User: What surface of the target, a bacterial HicB-like antitoxin domain-containing protein, does this antibody Fv cover?

Target: MKYPIAIEPGNDTTAWGVVAPDLPGCFSAADNGIDEAIENAKEAIALWIEEAIANGEIIPKPSSITDLQMTGEYDGWIWAIAEVDPALIDDTTERVNITLPRRILALLDQRAKSAGESRSGYIAQMTLTH

Starting Fv: VH: QVQLQESGPGLVKPSETLSLTCTVSGFSSPIPNIHWVRQAPGKGLEWLGVILGGSATKYNTPFTSRLTISVDTSKNQFSLKLSSVTAADTAVYYCARQYNAYLLHWGQGTLVTVSS VL: EIVLTQSPDFQSVTPKEKVTITCRASQSVDQELHWYQQKPDQSPKLLIKHASELHSGIPSRFSGSGSGTDFTLTINSLEAEDAATYYCQQGHSRPFTFGQGTKLEIK

The two are predicted to dock like this:
């Protein structure tokens, strides 16, 4: 998925500011230049979409940069496109095979049971909390 | 369920630094955007600043020289430091988690009194 | 910075009557105007998001309207528990800003 982002250039005393106009409140910033600003915006967009999905909300479709520029609100800002990996927001289940040392597998199953989770559920939980 | 709790000393002497901690729990995704808002007794809400995604900060203009917001990601703790305090800094201090364009989850707030 | 001006600052109201609170923005905030309720000794609670969308668990007697610069919070048939201070907040531009508040008391 690709969203336009508007980037307010930083200087010696102000951070680079980034807005994804199609996603209300999707703000981010960076201290170390435009490459960092774009990467932080991708993370902010991914978080925004993940939280909207968790709340059953509709994901706004991307606008064209041309339409957004016509508002005049971002005059003098730099425009870019932030691409977000669709797999990070796809909750469909995929079967995978993994190999673990026996001691680690036993510990994994013990912790999953203590948390009231299946093996797969506990692995997913750990991934979401890191 | 996201939960926030402010903590810190309730009394601070003038000219010293007010230091508060917000402990955030119940989130499972990347570091949230945490805002600080204060409310002087009998007054309205005053936005202080935000830390975005655990890295970049934005402060309300009157506070840029005195305010520091930071995070310790290993402890899920957000910190506010306000230097050179006066009686005008007496307020209830809140931390709040942003969702979308609004502040969805608020801590209970902690009163800080600036007094000799 | 976008300034939000609420009206009235204070209102004493009779139960079961309709209450209207307004919020005016110094420049357009599109639909990014949100309403909070704060009871004494409590933190603010979200009531209305995106100008008119009722937050989950909020009674249907609350409603919001408006777009751009002029917004209204309405309480249809006021109840005693609605005595509180109400704040508008814009989320269109950084920094987020709040109105000065409207205090409602019961007669």

Model: It covers a glutamate-rich helix, a short strand and nearby loops. All structures and binding changes here are computed, with none measured experimentally. H: and L: mark heavy- and light-chain residues, target residues have no prefix, and numbering is sequential along each chain. Each mutant is built on the best design so far, the parent.

User: Compared with the parent, does arginine in place of H:Tyr99 improve binding?

Model: No, predicted binding declines sharply. This CDR-H3 tyrosine lies against Glu51 and Glu57, hydrogen-bonding to Asn55, Glu57 and the Glu51 backbone. The mutant cannot be placed reliably, so arginine's charge apparently cannot replace the ring's fit.

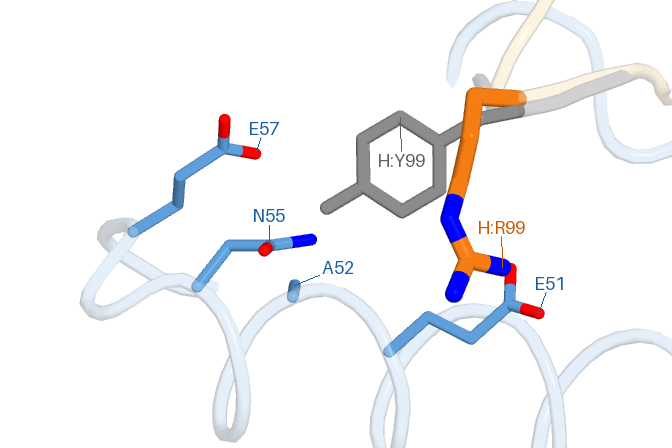
Arginine (orange) in place of H:Tyr99 (gray), overlaid on the parent's pose, with target Glu51, Ala52, Asn55 and Glu57 in blue. Throughout, dashed lines are the polar contacts of just the one model drawn; the discussion ignores those that don't recur across predictions.

User: What's leucine in place of L:His92 likely to do to binding?

Model: Likely diminish it greatly. The CDR-L3 histidine rests against Glu73 and hydrogen-bonds to it. Leucine's side chain cannot make that bond, which may be why no dependable binding orientation emerges.

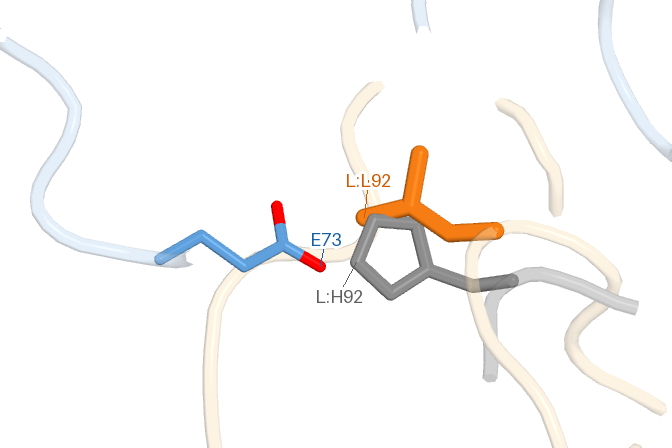
Leucine in place of L:His92, with Glu73.

User: What verdict would you give lysine in place of H:Ser29?

Model: Neutral; predicted binding is flat. This CDR-H1 serine only grazes Glu50 and Leu128. Lysine hydrogen-bonds to the backbone of His130, but a bond to a possibly mobile chain end may be worth little.

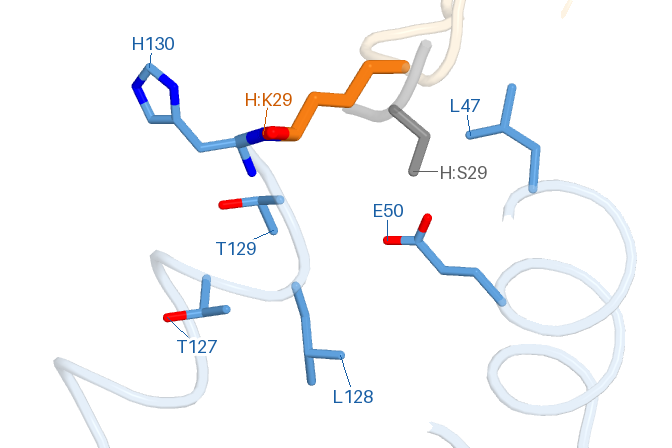
Lysine in place of H:Ser29, with Glu50, Leu128 and His130.

User: Is complex formation favoured or disfavoured by isoleucine in place of H:Ala101?

Model: Strongly disfavoured in the prediction. The CDR-H3 alanine sits against Pro24, whereas the mutant's placement is uncertain. A larger, branched side chain probably lacks room.

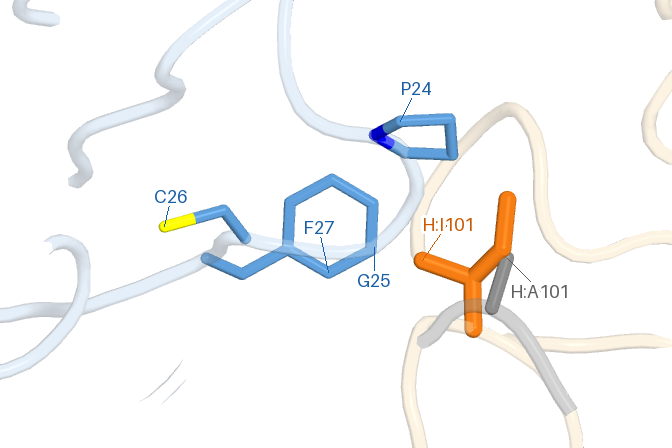
Isoleucine in place of H:Ala101, overlaid on the parent's pose, with Pro24, Gly25 and Phe27.

User: Evaluate leucine in place of L:Arg94: better binder, worse or equivalent?

Model: A far better predicted binder, and the new parent. The CDR-L3 arginine forms a salt bridge with Glu8 and leans on Phe27. Leucine gives up the bridge and keeps the ring contact, suggesting that a compact nonpolar neighbour for Phe27 matters more than the charge pair.

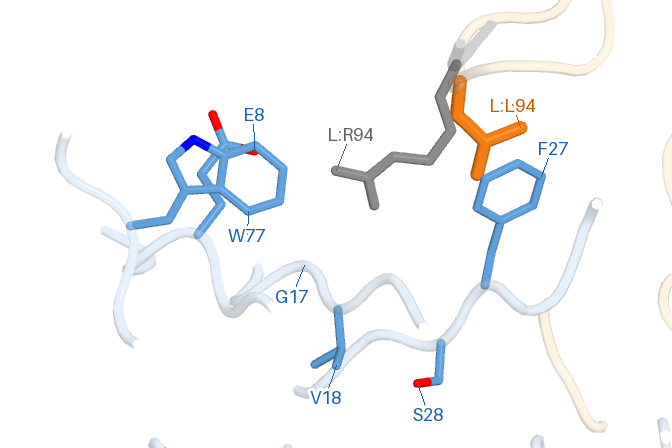
Leucine in place of L:Arg94, with Glu8 and Phe27.

User: Where does glycine in place of H:Ser29 land relative to this parent?

Model: On par, as modelled. Serine just brushes Leu128 and glycine makes no consistent contact, so there seems little to lose.

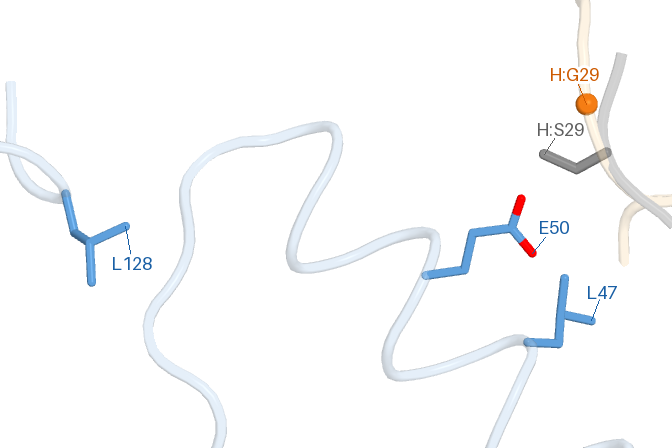
Glycine in place of H:Ser29, with Leu47, Glu50 and Leu128.

User: Does threonine in place of H:Gln98 improve binding?

Model: No, computed binding falls steeply. The CDR-H3 glutamine hydrogen-bonds to the Gly25 backbone, while threonine, probably too short to reach, merely skims Glu51. The Fv shifts and H:Tyr99 loses its bonds to Asn55 and Glu57. New contacts, including a salt bridge from L:Lys49 to Glu57, do not compensate.

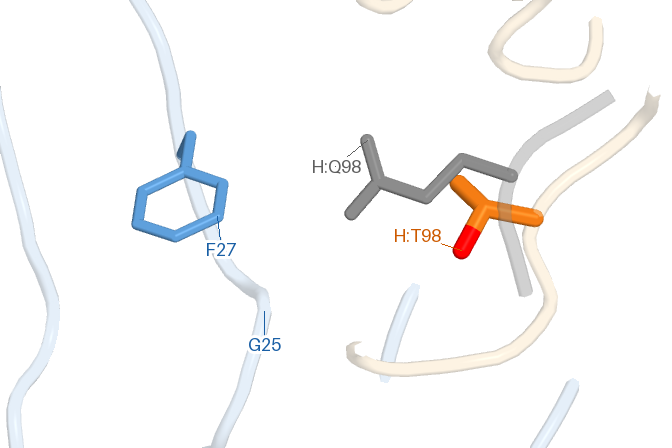
Threonine in place of H:Gln98, with Gly25 and Phe27.

User: What's arginine in place of H:Pro30 likely to do?

Model: It is expected to enhance binding, and this mutant becomes the parent. The CDR-H1 proline touches Leu47. Arginine lies along Ala46, Leu47 and Glu50, forms salt bridges with Glu43 and Glu50, and hydrogen-bonds to the Leu88 backbone. Its long stem and positive tip appear to suit this acidic helix. Elsewhere, H:Ser28 gains a hydrogen bond to Glu50, though H:Tyr99 loses one to Asn55 and L:Asp30 nears the like-charged Glu73.

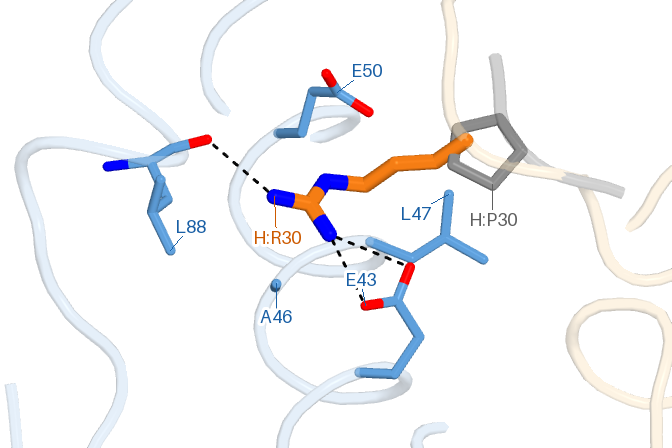
Arginine in place of H:Pro30, with Glu43, Ala46, Leu47, Glu50 and Leu88.

User: What's your verdict on phenylalanine in place of H:Leu52?

Model: Neutral; modelled binding holds level. The CDR-H2 leucine covers the target's Phe27 and Ser28. Phenylalanine also reaches Ala29, and H:Tyr99 regains hydrogen bonds, so the contacts do not explain the lack of gain. The parent keeps leucine.

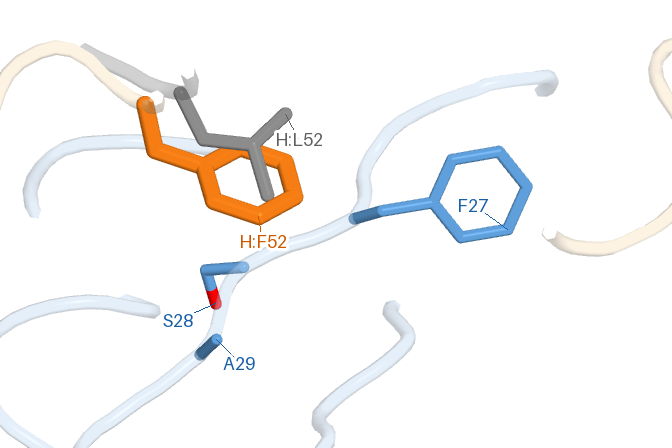
Phenylalanine in place of H:Leu52, with target Phe27, Ser28 and Ala29.

User: With H:Arg30 present, does glycine in place of H:Ser29 favour or disfavour the complex?

Model: Neither; predicted formation is about the same. Serine now rests on Leu128, while glycine only grazes it and Glu50. The hydrogen bond from H:Ser28 to Glu50 gives way to one from the H:Arg30 backbone, perhaps an even trade.

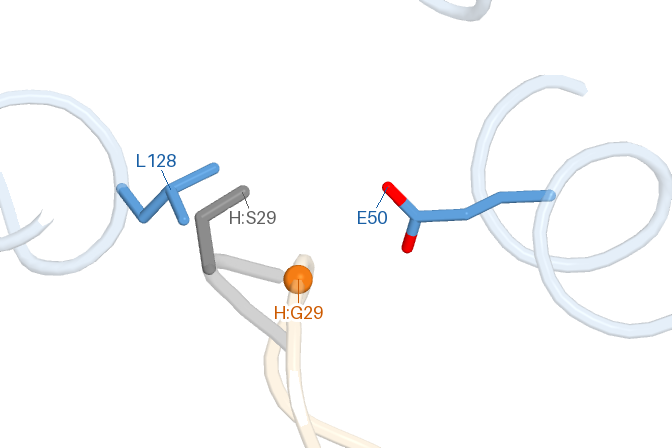
Glycine in place of H:Ser29, with Glu50 and Leu128.

User: Evaluate serine in place of H:Ala101: better, worse or equivalent?

Model: Equivalent, by prediction. Serine meets Pro24 as alanine does, presumably being small enough for the same space.

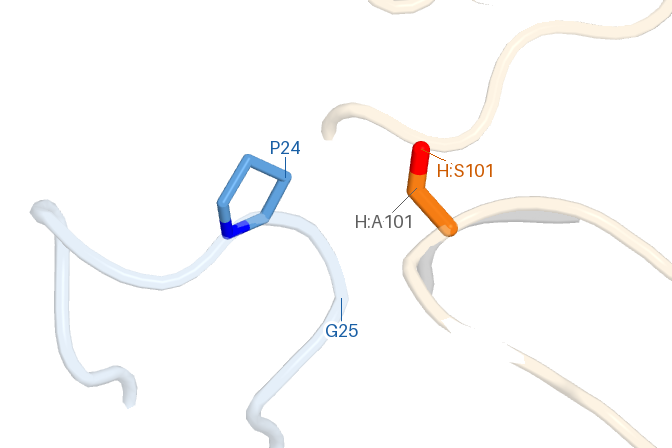
Serine in place of H:Ala101, with Pro24 and Gly25.

User: Where does phenylalanine in place of H:Arg97 land?

Model: Level with the parent in computed binding. The CDR-H3 salt bridge to Glu51 becomes a glancing contact, while H:Ser29 gains a hydrogen bond to Glu50. The bridge may contribute little, or the new bond may offset its loss.

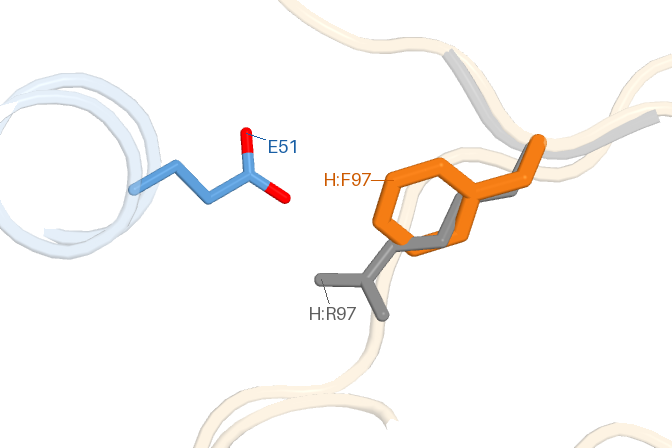
Phenylalanine in place of H:Arg97, with Glu51.

User: Does tyrosine in place of H:Ala101 improve on the parent?

Model: No, predicted binding is far weaker. Tyrosine extends beyond alanine's Pro24 contact to Gly25 and Phe27, but the Fv moves, probably to accommodate the ring. H:Arg30 loses its Glu43 bridge and Ala46 contact, and new bonds to the Thr13 and Ala15 backbones bring no rescue.

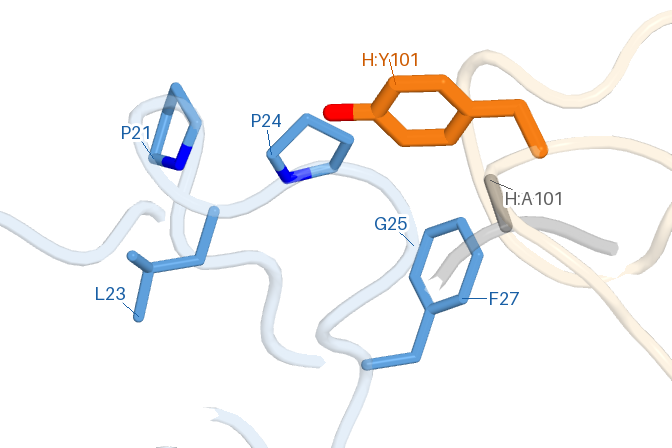
Tyrosine in place of H:Ala101, with Pro24, Gly25 and Phe27.

User: What's valine in place of H:Ala56 likely to do?

Model: Likely nothing. Either side chain at this CDR-H2 position sits against Ala29, and the extra bulk finds no new partner.

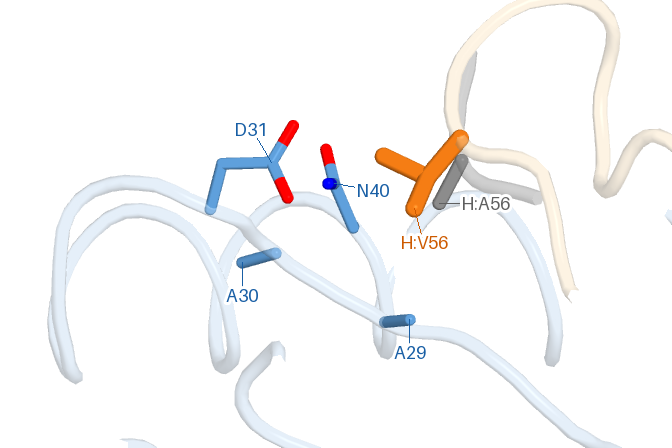
Valine in place of H:Ala56, with Ala29 and Asn40.

User: What verdict does glutamine in place of H:Asn100 get?

Model: Neutral; expected binding is flat. The CDR-H3 asparagine lightly touches Pro24, Gly25 and Trp48. Glutamine settles against Trp48 and hydrogen-bonds to Glu57, but the cost of ordering a longer side chain may cancel the benefit.

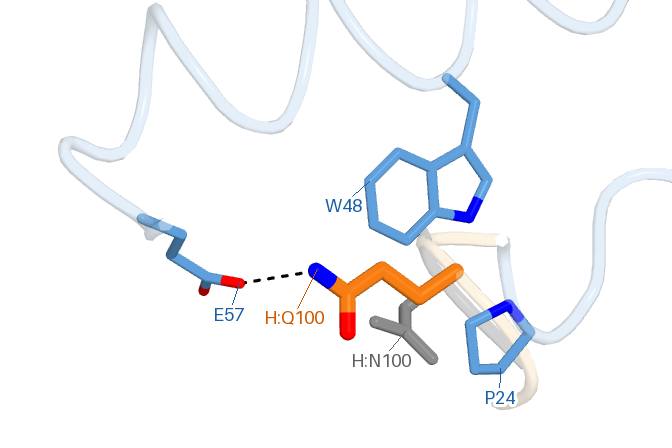
Glutamine in place of H:Asn100, with Pro24, Trp48 and Glu57.

User: Which design is best overall, and what does this target want?

Model: The best carries leucine in place of L:Arg94 and arginine in place of H:Pro30. It is predicted to bind far better than the start, with a confidently modelled interface.

Final Fv: VH: QVQLQESGPGLVKPSETLSLTCTVSGFSSRIPNIHWVRQAPGKGLEWLGVILGGSATKYNTPFTSRLTISVDTSKNQFSLKLSSVTAADTAVYYCARQYNAYLLHWGQGTLVTVSS VL: EIVLTQSPDFQSVTPKEKVTITCRASQSVDQELHWYQQKPDQSPKLLIKHASELHSGIPSRFSGSGSGTDFTLTINSLEAEDAATYYCQQGHSLPFTFGQGTKLEIK

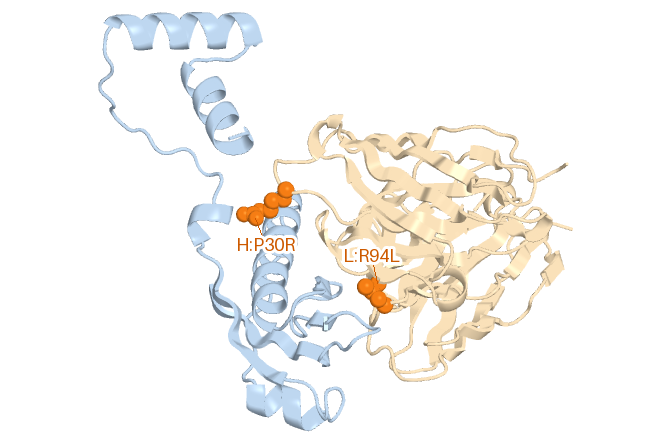
The final complex, with the target pale blue, the Fv pale orange, and H:Arg30 and L:Leu94 as orange spheres.

The predictions favour a nonpolar side chain, L:Leu94, against Phe27 and a long positive one, H:Arg30, reaching Glu43 and Glu50. They also favour keeping aromatic H:Tyr99 at the helix end, H:Gln98 bonded to the Gly25 backbone, and L:His92 bonded to Glu73. Position H:101 needs to stay small beside Pro24, as alanine or serine.

Positions H:29, H:52, H:56, H:97 and H:100 tolerate the mutations tried without predicted gain. The models argue against bulk at H:101, against adding positive charge merely because glutamates are near, and against assuming that more contacts mean tighter binding.